# Shaping a minibinder for DNA polymerase III subunit chi

The target is the chi subunit of DNA polymerase III from Pseudoteredinibacter: MTRVDFYILPEAGLDARHNFACRLVEKMFRLSQEVCVLTPNAQQCSDFGQRLWAHNPTSFIPHRCRSDDSSSQHELADRVWITHGDELLEHHNVLINLSSEQPSHFSRFERLLEIVVPDDDVVQSSRERYRFYQERGYPIANHDMRR

The starting design is a 74-residue minibinder: QEEYLITVTVKGRVFEFIVKFDPNNPKPIVTPAKGQSPPDFSGYTLEDYEEIQEKFKKEYEKVKKEYEKKRAKQ

Predicted starting complex, target first:
């Protein structure tokens, strides 16, 4: 059964949310986990790939991005899939949700990571998704990063 | 302002990076010397990637120290 982790951050904004997601991707990659990152649209999909590259200048984390027309495909890059819409790779261990919607097919993943920043629209949509998982009996862990 | 070339070889494949230090930015900019990001890791395992990264980090620390010495003299 999928385990759901909510990370509650103190700092508002897309930069705070996406920078934290980059740290999670790096951690999971170094633990030999396969990671899918779901963004809300093609522009944010491409932007997240660029952010992941720049996040730690010595890391060069291999990844594939659905919005990238020229990305090379190879086994290491397949471990980090950055996407939007309904195209999720089923062989990944971890799903990171950066969209406002409950991810379809999330139950095929071992872990679902939700990231909450204090922006009103993110808080509201995150509460709706929290209720959805809770009502269906998914195990939920909360990681309060606020002070 | 200052650029350094770092070359790392693993399994016979050469990876070249340009490291740009800017006195106005605490983080350097690292780009592949031949244009494309991310590097081509075709046929490489996670262990090979870790070796590339470790070799790069060793060279990066050397160029960072050299840059800091140059800046301290100015």
């Amino acid at each position: 059964m999928t385990r759901v982790d909510f990370y509650i951050l103190p700092e508002a904004g897309l930069d705070a949310r996406h920078n934290f997601a980059c740290r999670l991707v790096e951690k999971m990659f170094r633990l030999s986990q396969e990671v899918c990152v779901l963004t809300p649209n093609a522009q944010q999909c491409s932007d997240f790939g660029q952010r992941l590259w720049a996040h730690n200048p010595t890391s060069f984390i291999p990844h594939r991005c659905r919005s990238d027309d020229s990305s090379s495909q190879h086994e290491l890059a397949d471990r980090v899939w950055i996407t939007h819409g309904d195209e999720l790779l089923e062989h990944h261990n971890v799903l990171i949700n950066l969209s406002s919607e409950q991810p379809s097919h999330f139950s095929r993943f071992e872990r679902l990571l939700e990231i909450v920043v204090p922006d009103d629209d993110v808080v509201q949509s995150s509460r709706e998704r929290y209720r959805f998982y809770q009502e269906r009996g998914y195990p939920i862990a909360n990681h309060d990063m606020r002070r | 302002q200052e650029e350094y070339l770092i070359t790392v070889t693993v399994k016979g494949r050469v990876f070249e990076f340009i490291v740009k230090f800017d006195p106005n930015n605490p983080k350097p900019i690292v780009t592949p010397a031949k244009g494309q990001s991310p590097p081509d890791f075709s046929g490489y395992t996670l262990e090979d990637y870790e070796e590339i990264q470790e070799k790069f980090k060793k060279e990066y620390e050397k160029v960072k120290k050299e840059y800091e010495k140059k800046r301290a003299k100015q």

The site centres on a target loop running from Pro57 to Pro62, with Phe60 in the middle. Nearby target helices present Phe29, Arg30, Trp53 and Leu76. The binder meets this surface with its strands, loops and first helix.

All structures and binding changes here come from a computational model's assessment of predicted interfaces, with nothing measured. Each trial mutates the current lead, initially the starting design, and is compared with it.

## The target's central loop and Trp53

Could Phe17Tyr + Phe41Met + Lys57Arg cost the binder some of its grip on the target?

Prediction: Yes, the grip loosens, and the model cannot place the variant reliably. In the starting binder, strand residue Phe17 rests on the target's Phe60, loop residue Phe41 covers its Pro62, His74 and Leu76, and helical Lys57 grazes its Thr58. Disturbing the aromatic packing may hurt, but no single mutation can be blamed.

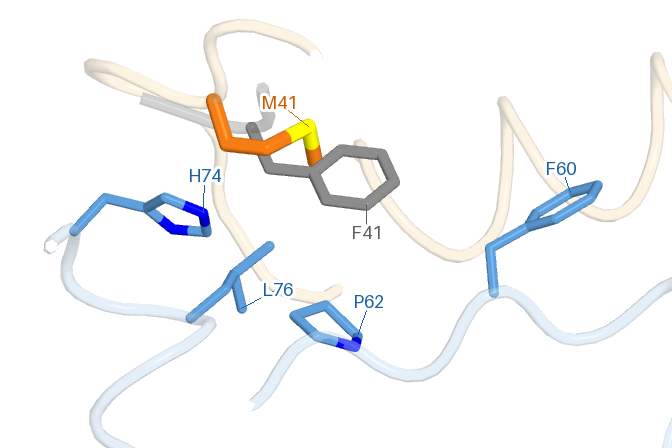
Phe41Met laid onto the earlier design's pose, with the old side chain gray, the new one orange, and target Phe60, Pro62, His74 and Leu76 blue. Only one of the repeated predictions is pictured each time, with dashes for its possible hydrogen bonds; the text goes by what most predictions agree on, which may be fewer bonds.

Does Ser37Leu weaken binding?

Prediction: No, binding looks unaffected. Serine in this binder loop both touches and hydrogen-bonds to the target's Trp53. Leucine keeps only the packing, and its greasier surface may offset the lost bond. Ser37 stays.

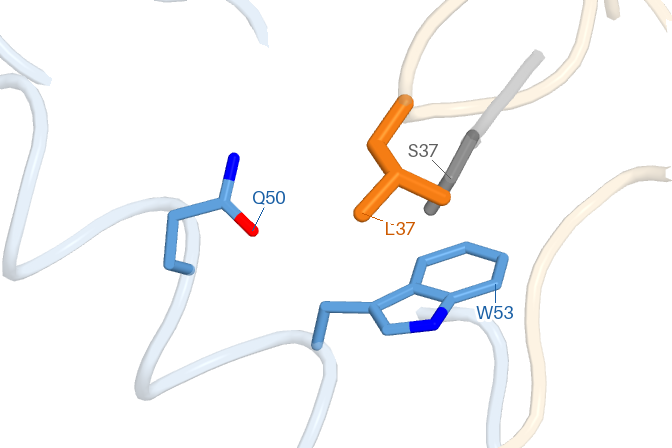
Ser37Leu beside target Gln50 and Trp53.

Might Phe56Leu make this a weaker binder?

Prediction: Not weaker; stronger, in fact. On the binder's helix, phenylalanine touches the target's Thr58 and Phe60, while leucine touches only Thr58. Elsewhere, binder Phe15, Thr31 and Phe41 reach target Phe60, Ala54 and Trp53 respectively, as binder Ser37 and Pro38 withdraw from Trp53. The smaller side chain may let the surfaces settle together differently. This becomes the current lead.

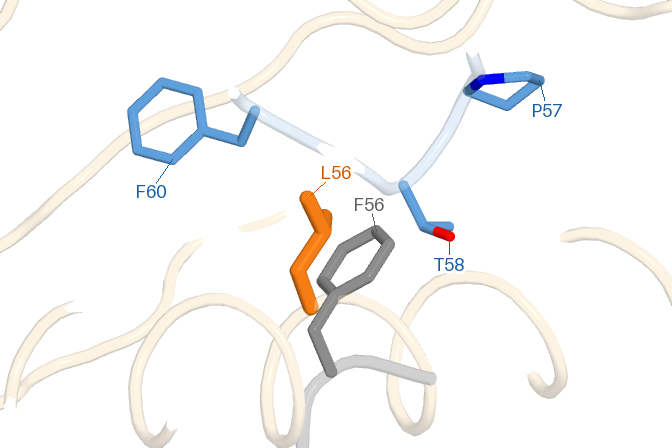
Phe56Leu beside target Pro57, Thr58 and Phe60.

Does the binder bind the target better with Leu56Val?

Prediction: No, worse. Valine touches the target's Phe60 instead of Thr58, while binder Phe15 and Pro39 lose Phe60 and binder Thr31 loses target Ala54. Shorter and branched near the backbone, valine probably suits this helical position less well.

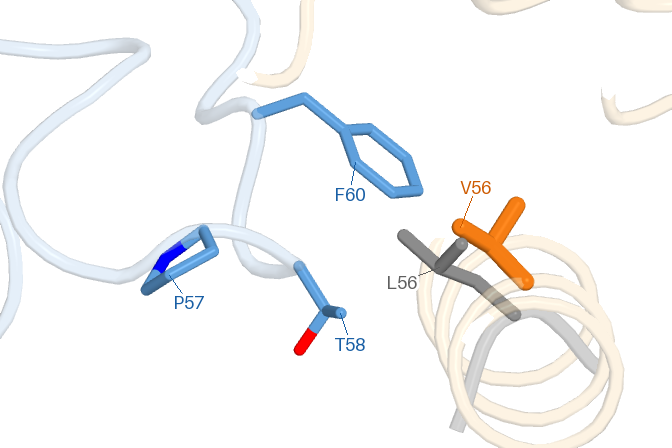
Leu56Val beside target Pro57, Thr58 and Phe60.

## The target's Phe29 and Trp53 helices

Is binding better after Leu46Lys, or not?

Prediction: Not better; it's far worse. The binder's helical Leu46 lies against the target's Phe29, whereas lysine only brushes target Leu76. The binder shifts, and its Lys27 loses a hydrogen bond to the backbone of target His55. A flexible, charged chain is likely a poor cover for this hydrophobic spot.

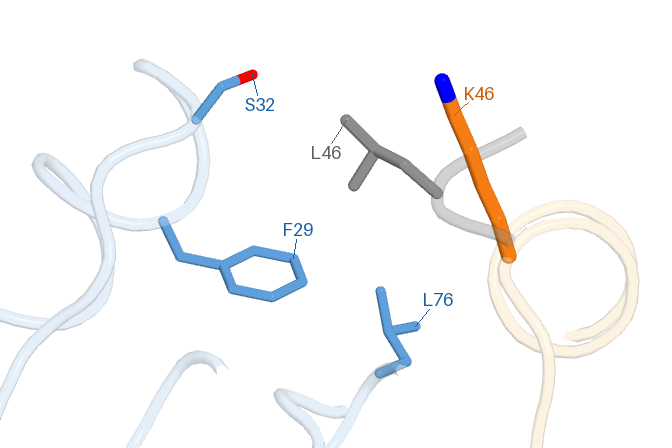
Leu46Lys beside target Phe29, Ser32 and Leu76.

Could Ser37Glu loosen the binder's grip?

Prediction: Yes, the grip loosens. In the current lead, serine only skims the target's Gln50 and Trp53, and glutamate finds no lasting partner. Binder Phe15 and Pro39 also leave target Phe60. An unpaired charge may be unwelcome here.

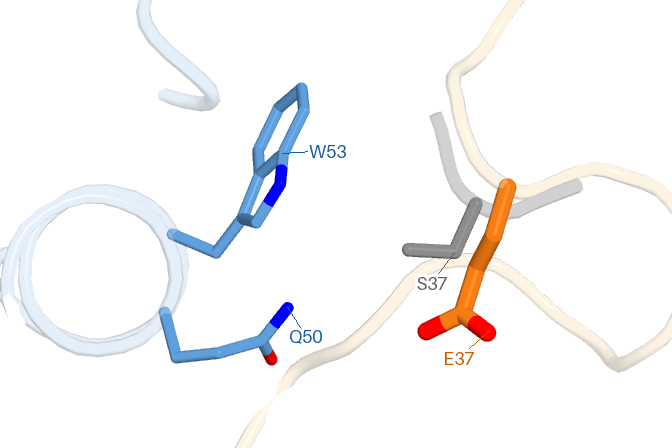
Ser37Glu beside target Gln50 and Trp53.

Does Thr31Met weaken binding?

Prediction: Yes, it does. Threonine on the binder's third strand sits against the target's Ala54. Methionine gives that up for a faint touch on target Trp53, and binder Phe41 loses its own contact there. The longer side chain may not fit as neatly.

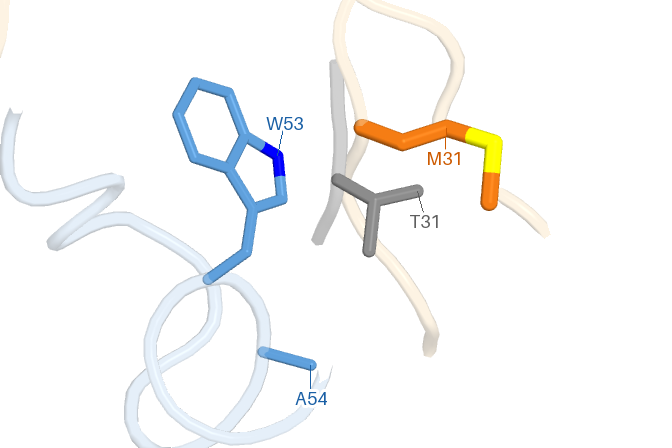
Thr31Met beside target Trp53 and Ala54.

## Around the target's Pro62 and Leu76

Might Val30Leu + Tyr49Ile + Ile52Val make this a weaker binder?

Prediction: Yes, much weaker, with no dependable bound arrangement. In the current lead, strand residue Val30 meets target Pro57 and helical Ile52 meets target Phe60. The binder's helical Tyr49 spans target Phe29, Phe60, Pro62 and Leu76 and hydrogen-bonds to the backbone of Ser59. Isoleucine has neither ring nor hydroxyl, making that swap a natural suspect, though it is never tried alone.

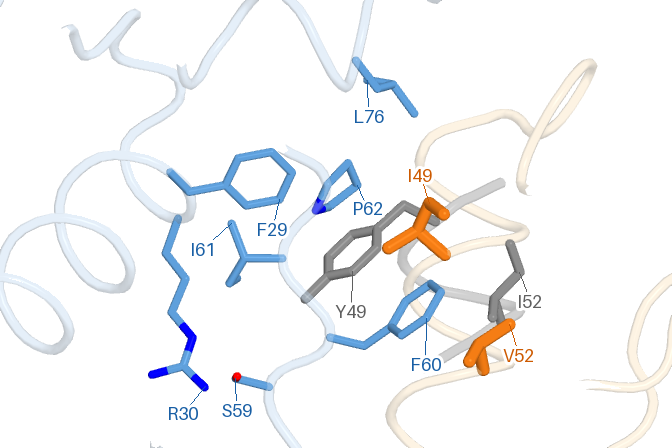
Tyr49Ile and Ile52Val among target Phe29, Arg30, Ser59, Phe60, Ile61, Pro62 and Leu76.

Does the binder bind better with Ser37Asp + Phe41Tyr + Leu56Met?

Prediction: No, worse. Aspartate loses serine's light contacts, and methionine touches target Thr58 as leucine does. Tyrosine adds a hydrogen bond to the backbone of target Phe60 and keeps Pro62 and Leu76, but stops packing against Trp53, Phe60 and His74. Even with a new salt bridge from binder Glu50 to target Arg30, the combination falls short, and its parts cannot be judged separately.

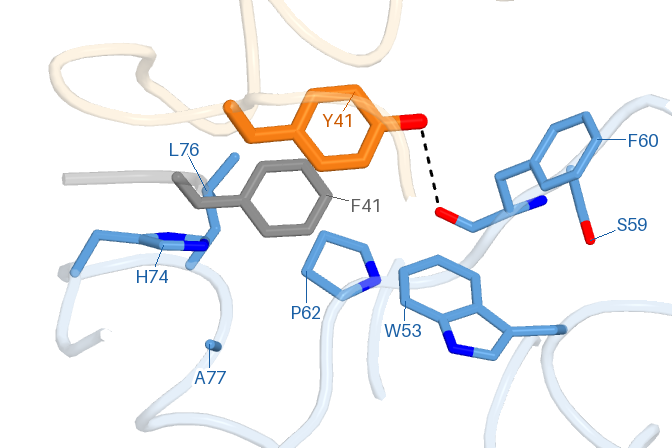
Phe41Tyr among target Trp53, Ser59, Phe60, Pro62, His74, Leu76 and Ala77.

Is binding better after Tyr44His, or not?

Prediction: No, it's far worse. Both side chains at this binder loop position only graze the target's Leu76. Binder Phe15, Thr31 and Phe41 each lose a contact, but similar losses accompany milder setbacks, so the contacts don't explain the size of this one. Tyrosine may help hold the binder's loop in shape.

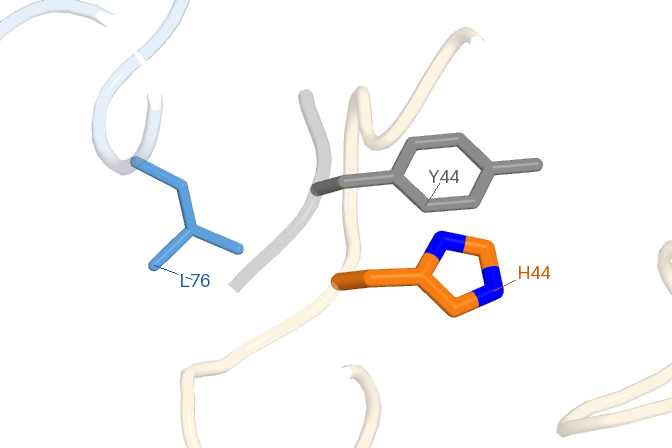
Tyr44His beside target Leu76.

## The target's Phe29 and neighbouring arginines

Could Leu46Tyr cost the binder some grip?

Prediction: No, the grip tightens. Tyrosine keeps leucine's contact with the target's Phe29, and binder Tyr49 gains a hydrogen bond to target Arg30. Ring-to-ring packing and that extra bond could both contribute. Tyr46 joins the current lead.

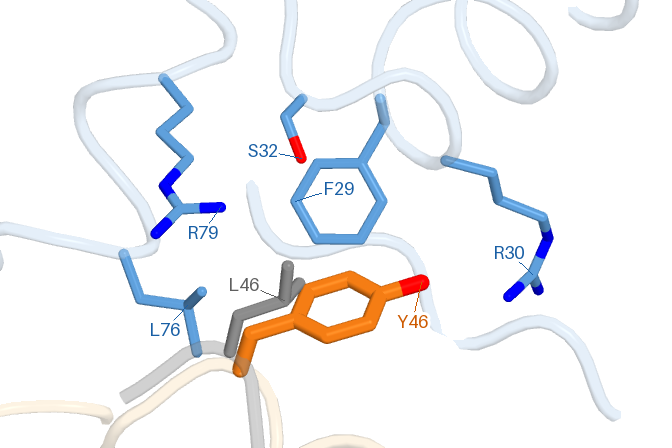
Leu46Tyr beside target Phe29, Arg30, Ser32, Leu76 and Arg79.

Does Pro38Tyr + Tyr46His + Ile52Phe weaken binding?

Prediction: No, it strengthens it. In the binder's loop, Pro38 hardly reaches target Asp68, whereas Tyr38 lies against target Trp53 and Phe60. Binder His46 stays on target Phe29 and adds a hydrogen bond to Arg79, while binder Phe52 takes over isoleucine's contact with Phe60. Binder Val30 and Leu56 also reach Phe60 as Phe15 leaves it. Enclosing that ring more fully may help, although the gain belongs to the trio. All three carry forward.

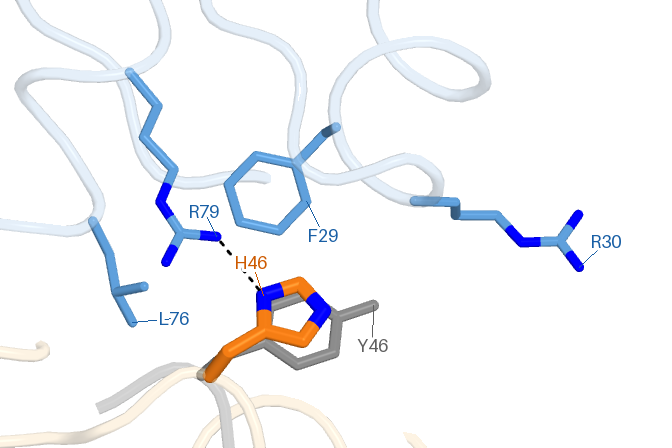
Tyr46His beside target Phe29, Arg30, Leu76 and Arg79.

Might His46Trp make this a weaker binder?

Prediction: Yes, a weaker binder. Tryptophan spreads across the target's Phe29, Leu76 and Arg79, but loses histidine's hydrogen bond to Arg79. Binder Tyr49 also trades packing on target Ser59 for Leu76. The double ring may be too bulky here.

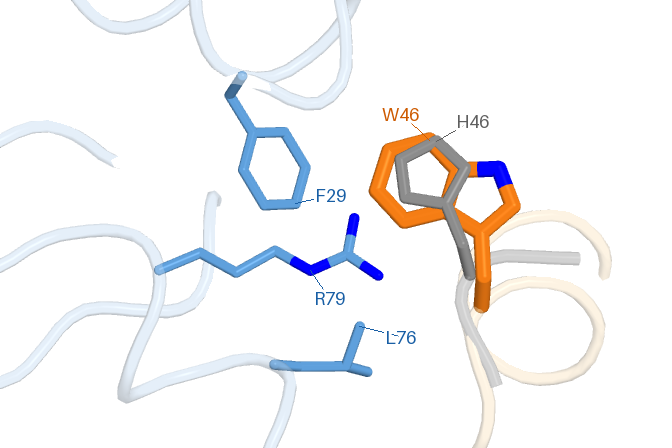
His46Trp beside target Phe29, Leu76 and Arg79.

Does the binder bind better with Gln53Glu?

Prediction: Yes, better. In the current lead, this helical glutamine simply rests on the target's Ser59. Glutamate keeps that contact, hydrogen-bonds to Ser59 and forms a salt bridge with target Arg30. Binder Lys27 and Pro28 also settle against target Pro57. The likely benefit is a negative charge beside a positive partner, with little change in shape. Glu53 is kept.

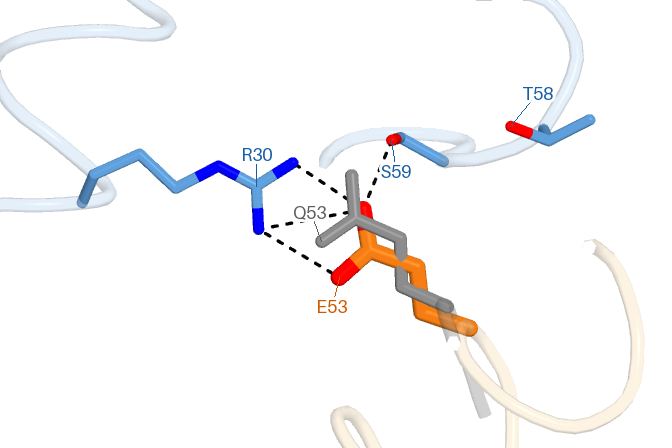
Gln53Glu beside target Arg30, Thr58 and Ser59.

Is binding better after His46Tyr, or not?

Prediction: Not better; essentially unchanged. Tyrosine keeps the target's Phe29 and replaces the hydrogen bond to Arg79 with packing on Leu76 and Arg79. That bond therefore seems dispensable, which hints that the earlier trio owed its gain mainly to binder positions 38 or 52. His46 stays.

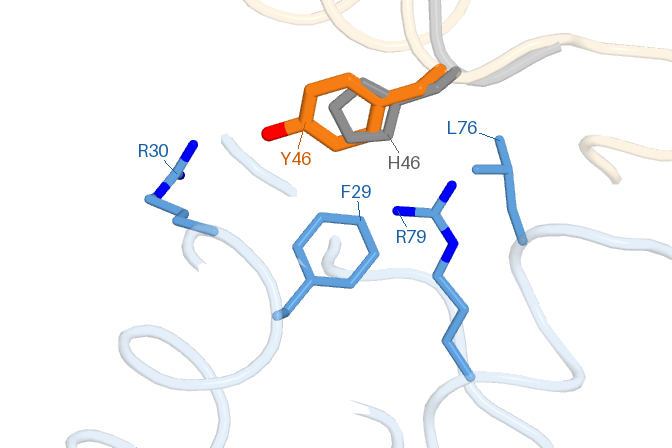
His46Tyr beside target Phe29, Arg30, Leu76 and Arg79.

Could Glu53Pro loosen the binder's grip?

Prediction: Yes, drastically, and the model finds no convincing complex. Proline cannot reproduce glutamate's salt bridge to target Arg30 or its hydrogen bond to Ser59. Lacking a backbone NH, it may also distort the binder's helix.

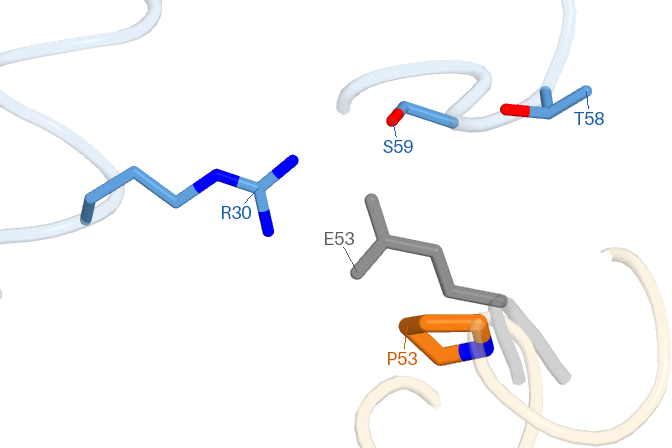
Glu53Pro laid onto the earlier design's pose, beside target Arg30, Thr58 and Ser59.

## The whole interface

The best design carries Pro38Tyr + Leu46His + Ile52Phe + Gln53Glu + Phe56Leu. It is predicted to bind far better than the starting design, with a confidently modelled interface.

Its sequence is: QEEYLITVTVKGRVFEFIVKFDPNNPKPIVTPAKGQSYPDFSGYTHEDYEEFEEKLKKEYEKVKKEYEKKRAKQ

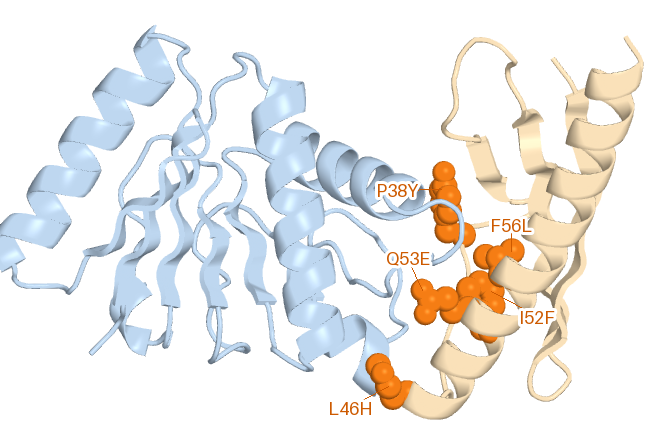
The final complex, with the target pale blue, the binder pale orange, and side chains that differ from the start as orange spheres.

The predictions favor surrounding the target's Phe60 with aromatic and hydrophobic side chains, here binder Phe17, Val30, Tyr38, Pro39, Phe52 and Leu56. Binder Tyr38 and Pro39 also cover target Trp53. At binder position 56, leucine does better than phenylalanine or valine.

Against the target's Phe29, they favor a single ring at binder position 46, either histidine or tyrosine. Beside target Arg30 and Ser59, they favor glutamate at binder position 53. Binder Tyr49 and Phe41 both meet target Pro62 and look worth preserving, although they are only ever changed alongside other residues. Binder Tyr44 is worth keeping despite its slight contact.

On the binder, the predictions argue against lysine or tryptophan at 46, glutamate (and possibly aspartate) at 37, methionine at 31, histidine at 44 and proline at 53. Overall, they favor well-fitted packing around the target's aromatic rings, with charge placed where it has a partner.